User: The target is the P pilus assembly/Cpx signaling pathway, periplasmic inhibitor/zinc-resistance associated protein from Xanthocytophaga.

Target sequence, possibly a single domain: MKKVILNILMGLMVIGVSMAQQRMPRTPEQRAEMQTKRLTKEITLTADQQTQVKNILLSRAIKVDSLRADQTMDKSQRMQQLKAIKDEGDVSIQKVLSPEQYKKYLDLQEEQMDKVQQRRQSRQ

Starting nanobody, numbered sequentially along the chain: QVQLVESGGGLVQPGGSLRLSCAASGSSGRVRSSGWYRQAPGKQRELVAHITRSGPTVYADSVKGRFTISRDNAKNTVYLQMNSLKPEDTAVYYCNEERLPNSGGGVGLAGLYTSWGQGTQVTVSS

Modelled complex:
Amino acid sequence: MKKVILNILMGLMVIGVSMAQQRMPRTPEQRAEMQTKRLTKEITLTADQQTQVKNILLSRAIKVDSLRADQTMDKSQRMQQLKAIKDEGDVSIQKVLSPEQYKKYLDLQEEQMDKVQQRRQSRQ
Amino acid sequence: QVQLVESGGGLVQPGGSLRLSCAASGSSGRVRSSGWYRQAPGKQRELVAHITRSGPTVYADSVKGRFTISRDNAKNTVYLQMNSLKPEDTAVYYCNEERLPNSGGGVGLAGLYTSWGQGTQVTVSS
């Protein structure tokens, strides 16, 4: 009885759940965790710094999601607010990092912009 | 190859000011970032100031509020304005640049290279 039910459930879960999970957007918590893991590796964050950076990135991700859900803003207002959220987050992160770590943080942002620009140029 | 040449160092009294310049020549590619470092006798080279292509900066805690980094892309020159100088600012100051080559425009840091100047002495003494 239990073995037959388990086999049926496992078969259904593998097909349906795997496909659905690949399409679902990440939560603010998941995005903050992913970004913190990357920064920990690239910048060598201490445990205390990881906790503080994760909280800052979580707060940023929540603000971004709230902004995207706000249907009363035009495109220009949305871009201005996105920039403000980013700048505020960067200031908060700077307070947590040493100067050498913050230099690496800024350099990673430049790398990301280079990747975006290169993708645009290769499409032209 | 990029060549970086610092200038503007010298002897100055405490409380004085200096402006360092770092001129780049023979350069190809685009600047990703520029920086100033210093090394006092018997100490390791330390970051003083850093500026990215997009504008954001960072400063060592010991110089924050006194030093200002800026970049003039038209002149291929980076500057360090040093105000309210103290004896502990005495060091050889080096500039550096990180560049991406024009022809190596792949994704990420492909072809990224760092160039250093030969240094300029700053001495703050009565």
């Amino acid at each position: 009885m239990k073995k037959v039910i388990l086999n049926i459930l496992m078969g259904l879960m593998v097909i349906g759940v795997s496909m659905a999970q690949q399409r679902m957007p990440r939560t603010p918590e998941q995005r903050a965790e992913m970004q913190t893991k990357r920064l920990t590796k690239e910048i060598t964050l201490t445990a205390d710094q990881q906790t503080q950076v994760k909280n800052i990135l979580l707060s940023r991700a929540i603000k971004v999601d709230s902004l995207r859900a706000d249907q009363t803003m035009d495109k220009s207002q949305r871009m201005q607010q996105l920039k403000a959220i980013k700048d505020e987050g960067d200031v908060s992160i700077q307070k947590v990092l040493s100067p050498e770590q913050y230099k690496k943080y800024l350099d990673l942002q430049e790398e990301q912009m280079d990747k975006v620009q290169q993708r645009r140029q290769s499409r032209q | 190859q990029v060549q970086l040449v610092e200038s503007g160092g010298g002897l100055v009294q405490p409380g004085g000011s200096l402006r360092l310049s770092c001129a780049a020549s023979g350069s190809s590619g685009r600047v990703r970032s520029s920086g100033w470092y210093r090394q006092a006798p018997g100490k390791q080279r330390e970051l003083v100031a850093h500026i990215t292509r997009s504008g954001p900066t960072v400063y060592a805690d010991s110089v924050k509020g006194r030093f200002t980094i800026s970049r003039d892309n038209a002149k291929n020159t980076v500057y360090l304005q040093m105000n309210s100088l103290k004896p502990e600012d005495t060091a050889v100051y080096y500039c550096n640049e990180e560049r991406l080559p024009n022809s190596g425009g792949g994704v990420g840091l492909a072809g990224l290279y760092t160039s250093w100047g030969q240094g300029t002495q700053v001495t703050v003494s009565s």

Model: None of these binders has been made or tested, so every structure and binding effect is a prediction.

User: Would T52I + G105D be a stronger or a weaker candidate for binding?

Model: Much weaker, by prediction, with no reliable complex. The binder's Thr52, in CDR2, touches target Leu106 and hydrogen-bonds to target Glu110, a bond isoleucine cannot make. Its Gly105, in CDR3, bonds through the backbone to target Gln118. Either replacement could be responsible.

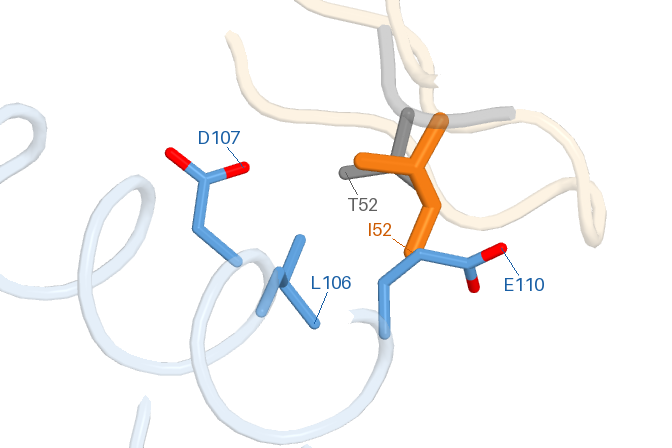
T52I beside target Leu106, Asp107 and Glu110, with the old side chain gray, the new one orange and target residues blue. The close-ups each come from a single predicted structure, whose polar contacts are dashed; the text follows the consensus of the predictions, so the two can differ.

User: Is P56S + G105Y tolerated without loss of affinity?

Model: No, predicted affinity falls sharply, and the binding mode is uncertain. The binder's Pro56, in CDR2, rests against target Leu106. Serine offers less nonpolar surface, while tyrosine adds bulk to CDR3, but their effects cannot be separated.

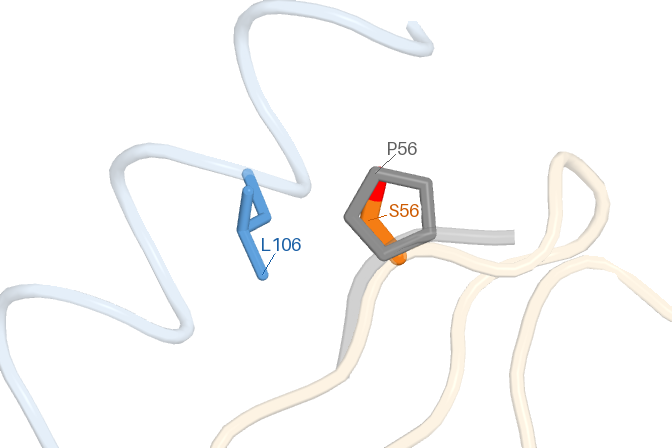
P56S next to target Leu106.

User: Does S54L + G106E leave affinity intact?

Model: No, modelled affinity drops steeply, with no dependable pose. The binder's Ser54 touches target Met113 and bonds to target Glu110 through both backbone and side chain; leucine lacks its hydroxyl. The binder's Gly106 makes a backbone bond to target Gln118, which glutamate might disturb.

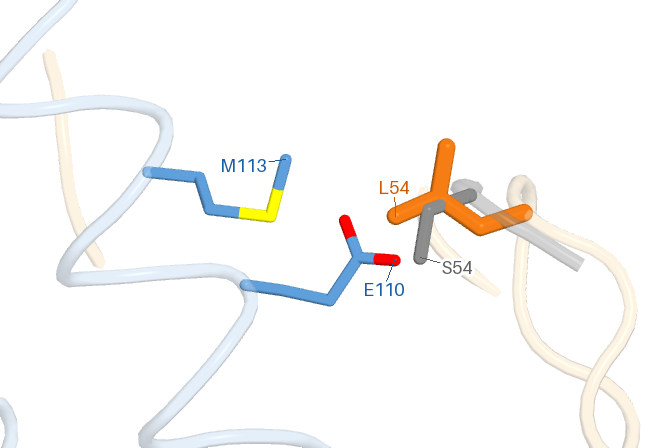
S54L near target Glu110 and Met113.

User: Should R32Y + G105A be avoided?

Model: Yes, predicted binding is far weaker. The binder's Arg32, in CDR1, lies against target Glu110 and forms a salt bridge with target Asp114. Tyrosine is uncharged and alanine restricts the CDR3 backbone, but without a trustworthy complex the cause stays open.

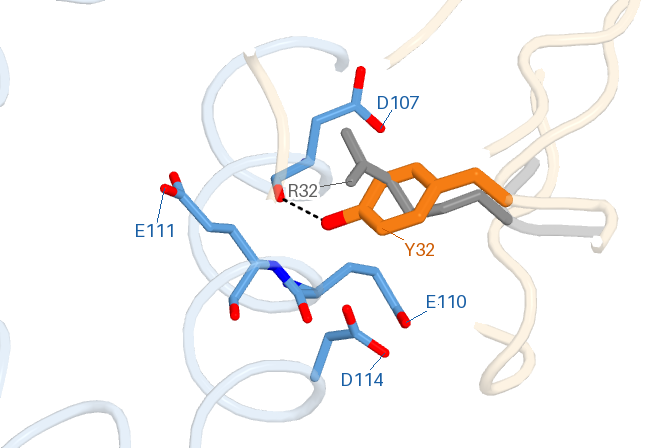
R32Y among target Asp107, Glu110, Glu111 and Asp114.

User: Does the R32E + G106H mutant lose affinity?

Model: Yes, a large loss is predicted, and no pose is convincing. Glutamate puts a negative charge beside target Glu110 and Asp114, so repulsion is plausible, though histidine in CDR3 may contribute.

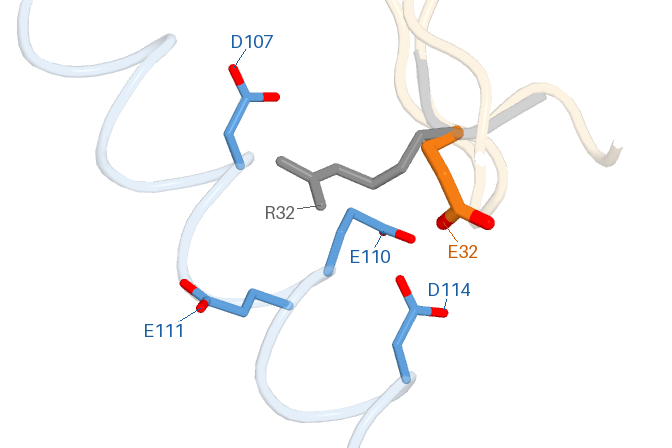
R32E, laid onto the earlier pose, with target Asp107, Glu110, Glu111 and Asp114.

User: Would T52I + V107L be stronger or weaker?

Model: Far weaker, the prediction suggests, again without a settled complex. The binder's Val107 only grazes target Gln118, so it has little contact to lose. Both mutants containing T52I fare badly, which hints that the threonine's bond to target Glu110 matters.

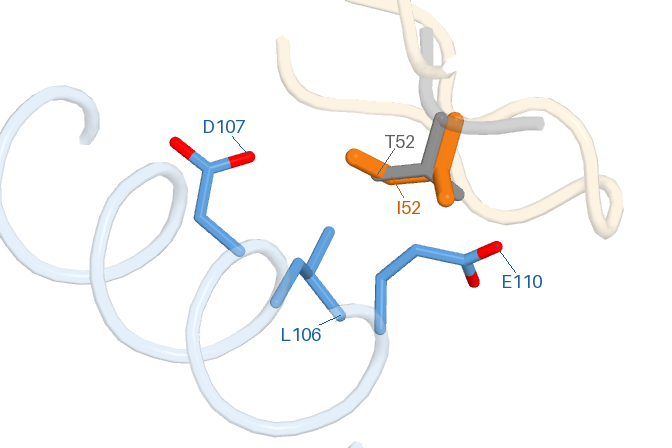
T52I with target Leu106, Asp107 and Glu110.

User: Is S54R + L100A tolerated without loss of affinity?

Model: Yes, predicted affinity even improves, and this becomes the working design. The binder's Arg54 keeps the backbone bond to target Glu110 and the contact with Met113. It adds salt bridges to target Glu110 and Asp114 and a hydrogen bond to Gln117, so a long, positive side chain appears to suit this acidic patch. The binder's Leu100 only brushes target Asp114, and alanine makes no lasting contact.

Elsewhere, binder Ser33 gains a bond to target Asp107, binder Val58 reaches target Leu106, and the backbone of binder Val107 bonds to target Glu111, which binder Leu109 leaves. Neither replacement can take sole credit.

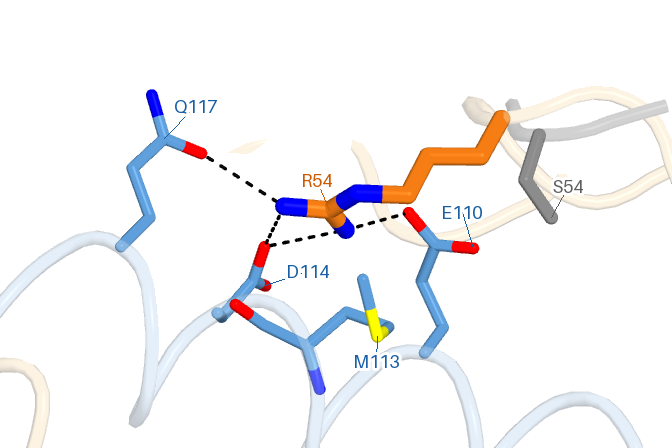
S54R with target Glu110, Met113, Asp114 and Gln117.

User: Does R54S + Y113D leave the working design's affinity intact?

Model: Yes, computed affinity is about the same. Serine restores its original contacts with target Glu110 and Met113, giving up the salt bridges and the Gln117 bond, and binder Val58 loses target Leu106. Binder position 113 has no steady contact either way. The contacts don't explain the tie, which cautions against crediting Arg54 alone for the earlier gain. The working design keeps Arg54.

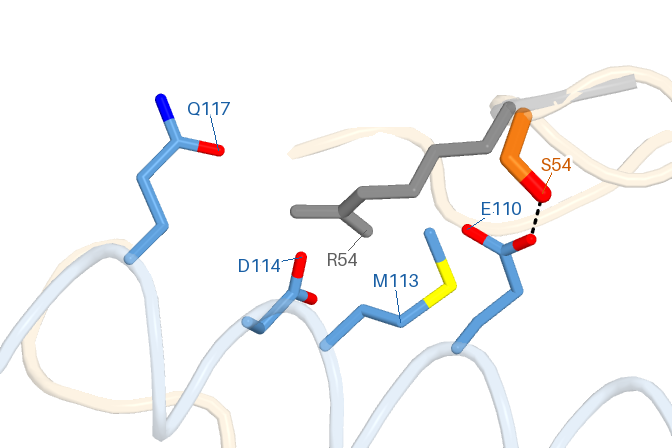
R54S with target Glu110, Met113, Asp114 and Gln117.

User: Should R54N + L112E be avoided?

Model: Yes, predicted binding drops heavily, leaving no credible pose. Asparagine cannot make the binder's Arg54 salt bridges, but neither can serine, which is tolerated. The binder's Leu112 has no stable target contact, so the contacts leave this loss unexplained.

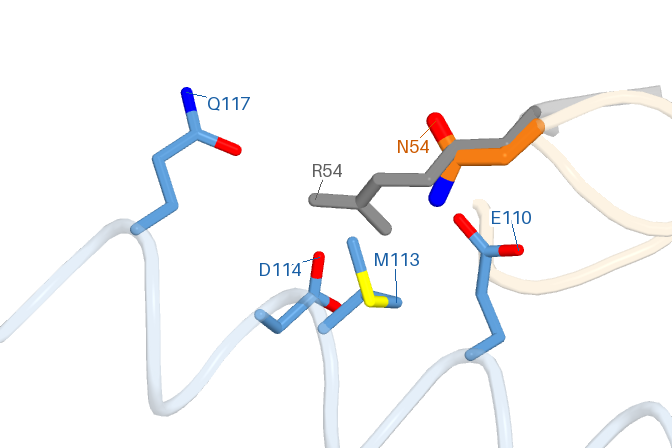
R54N, laid onto the earlier pose, with target Glu110, Met113, Asp114 and Gln117.

User: Does the R32K + G105L mutant lose affinity?

Model: No, predicted affinity is roughly preserved. The binder's Lys32 gives up arginine's contact with target Glu110 but forms salt bridges with Glu111 and Asp114. Its Leu105 settles against target Asp114 and Gln118, whereas glycine only skims Glu111 and Gln118, so glycine is not essential in this design. Binder Leu109 gains target Asp107, while binder Val107 loses its bond to target Glu111. Neither replacement is kept.

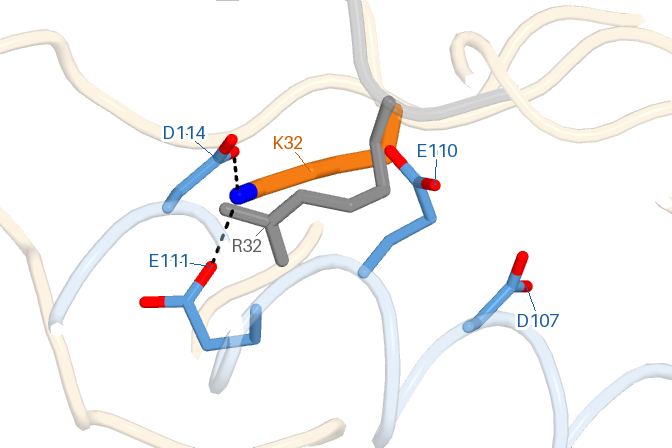
R32K among target Asp107, Glu110, Glu111 and Asp114.

User: Would R32L + L109V be stronger or weaker?

Model: Much weaker in the model, with no well-defined complex. R32L removes the salt bridge to target Asp114. In the working design, the binder's Leu109 nestles against target Glu42, Lys104 and Leu108, with a backbone bond to Glu42. The shorter valine may fill that site poorly, though neither change is isolated.

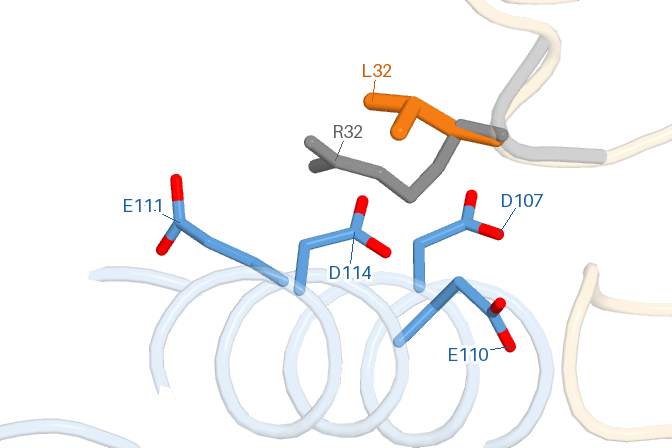
R32L, laid onto the earlier pose, with target Asp107, Glu110, Glu111 and Asp114.

User: Is S33I + L109I tolerated without loss of affinity?

Model: No, a large loss is predicted. The binder's Ile33 gives up serine's hydrogen bond to target Asp107 and finds no lasting partner. Its Ile109 still touches target Glu42, Lys104 and Leu108, but lacks the backbone bond to Glu42. Binder Ile109 and Leu112 both gain contact with target Asp107, which apparently does not compensate for the lost bonds.

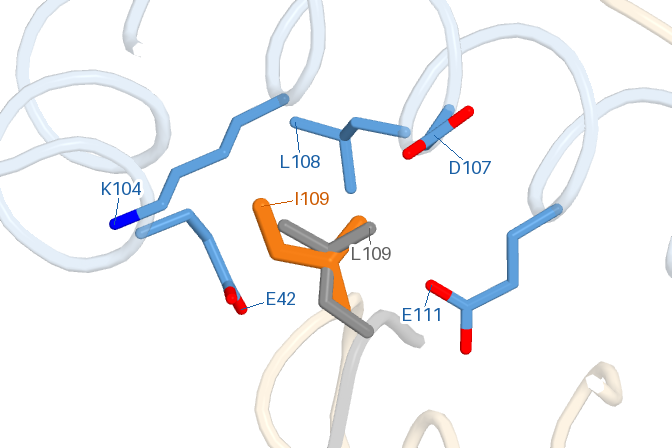
L109I, with the old binder laid onto the new pose, near target Glu42, Lys104, Asp107 and Leu108.

User: Does V58I + L109G leave affinity intact?

Model: No, predicted affinity plunges and the pose is unresolved. The binder's Val58 fits against target Pro99, Tyr102, Lys103 and Leu106, where isoleucine might crowd. Glycine removes the binder's Leu109 side chain entirely. Every mutant replacing that leucine fares badly, suggesting its shape matters, though each carries another change.

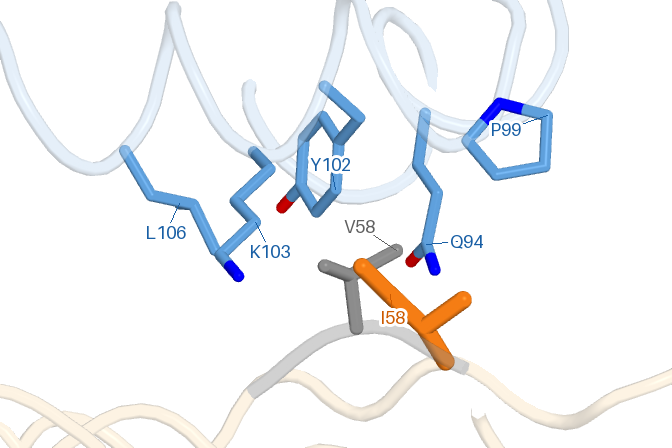
V58I with target Pro99, Tyr102, Lys103 and Leu106.

User: Should G106T + Y113T be avoided?

Model: No, it boosts predicted binding and becomes the working design. The binder's Gly106 makes only glancing contact with target Glu111 and Lys115, whereas threonine hydrogen-bonds to Lys115. Binder position 113 still has no steady contact. The new bond is a plausible explanation, but an indirect effect of Y113T remains possible.

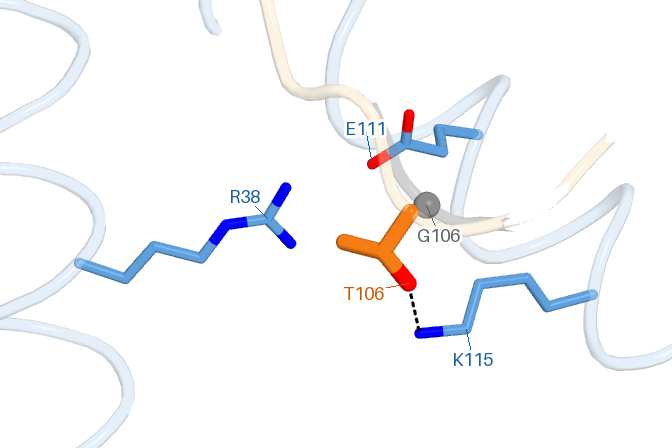
G106T near target Arg38, Glu111 and Lys115.

User: Does the R32S + T106Y mutant lose affinity?

Model: No, modelled affinity is about level, and the working design stays. The binder's Ser32 loses the salt bridge to target Asp114 and only brushes Asp107 and Glu110. Its Tyr106 trades the Lys115 bond for broad contact with target Leu108, Glu111, Gln112 and Lys115. Binder Arg30 now touches target Asp114, and binder Arg53 gains a salt bridge to target Glu110, so neighboring arginines may cover for the missing one.

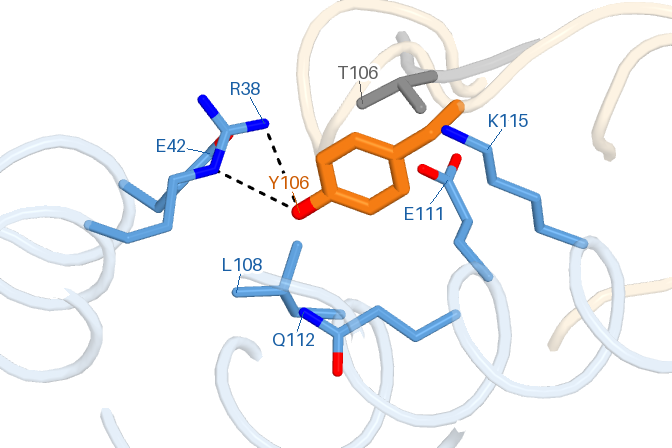
T106Y with target Leu108, Glu111, Gln112 and Lys115.

User: Would R32H + H50S be stronger or weaker?

Model: Far weaker, according to the prediction. The binder's His32 still touches target Glu110 and Glu111 but loses the Asp114 salt bridge. Its His50, in CDR2, lies against target Lys103 and bonds to Asp107; serine loses that bond and scarcely reaches Lys103. Binder Val58 also loses target Leu106, and binder Thr106 its bond to target Lys115, although binder Arg53 gains a bridge to target Glu110. Since the previous mutant manages without Arg32, H50S is the likelier cause.

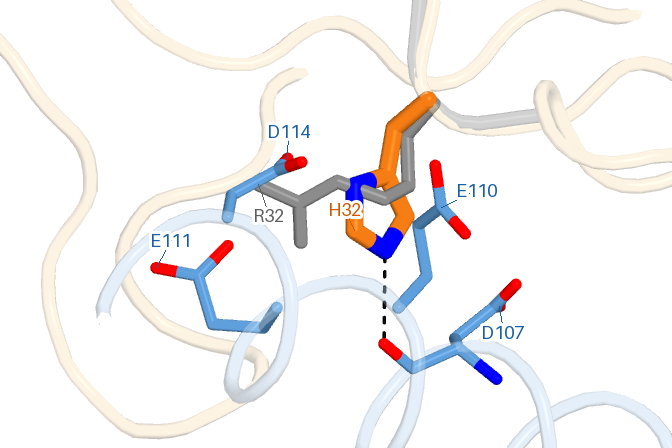
R32H among target Asp107, Glu110, Glu111 and Asp114.

User: Is R32I + P56R tolerated without loss of affinity?

Model: Yes, predicted affinity improves, and both replacements are kept. The binder's Ile32 gives up the salt bridge to target Asp114 but lies against Asp107, Glu110 and Glu111. Its Arg56 retains proline's contact with target Leu106 and adds a salt bridge to Asp90 and hydrogen bonds to Tyr102 and Gln109, despite the like charge of target Lys86 nearby. That longer reach may drive the gain, though it is not isolated.

Binder Arg30 also meets target Asp114, and the backbones of binder Gly105 and Val107 bond to target Lys115 and Arg38, respectively. Binder Val58 loses target Lys103 and Leu106, and binder Thr106 loses its bond to target Lys115.

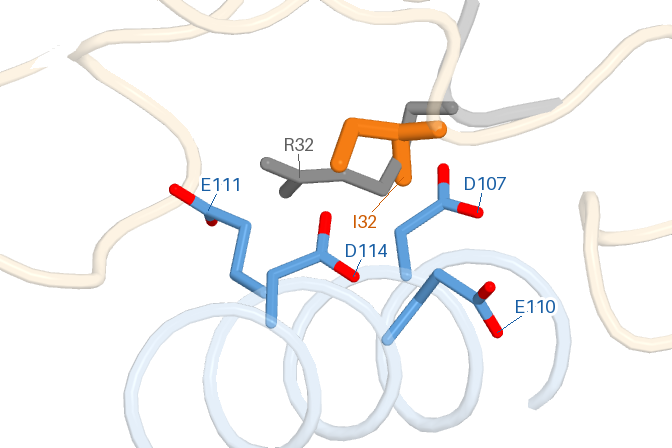
R32I among target Asp107, Glu110, Glu111 and Asp114.

User: Which design is best overall?

Model: That last mutant, carrying R32I + S54R + P56R + L100A + G106T + Y113T. It is predicted to bind far better than the starting nanobody, with a confidently modelled interface.

Final sequence: QVQLVESGGGLVQPGGSLRLSCAASGSSGRVISSGWYRQAPGKQRELVAHITRRGRTVYADSVKGRFTISRDNAKNTVYLQMNSLKPEDTAVYYCNEERAPNSGGTVGLAGLTTSWGQGTQVTVSS

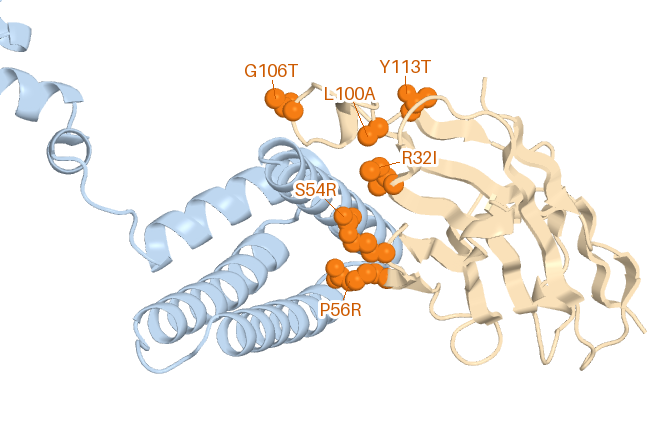
The final complex, with the target pale blue, the binder pale orange and side chains that differ from the start as orange spheres.

User: What does this target want from a binder?

Model: The predictions favor positive and hydrogen-bonding side chains along its acidic helical face. Binder Arg30, Arg53 and Arg54 pair with target Asp114, and the latter two also with Glu110, although serine can serve at binder position 54. Binder Ser33 and His50 bond to target Asp107, and binder Thr52 to target Glu110. A long, positive side chain at binder position 56 reaches target Asp90, Tyr102 and Gln109.

They also favor close-fitting nonpolar residues at either side: binder Val58 against target Pro99 and Tyr102, and binder Leu109 against target Glu42, Lys104 and Leu108. Binder position 32 need not be charged, with isoleucine, lysine and serine all appearing in designs that hold up, and position 106 accommodates threonine or tyrosine.

The predictions argue against removing the hydrogen-bonding groups at binder positions 33, 50 and 52, replacing binder Leu109, or placing an acid beside the target's acidic patch. Because every replacement comes paired with another, these preferences remain inferences.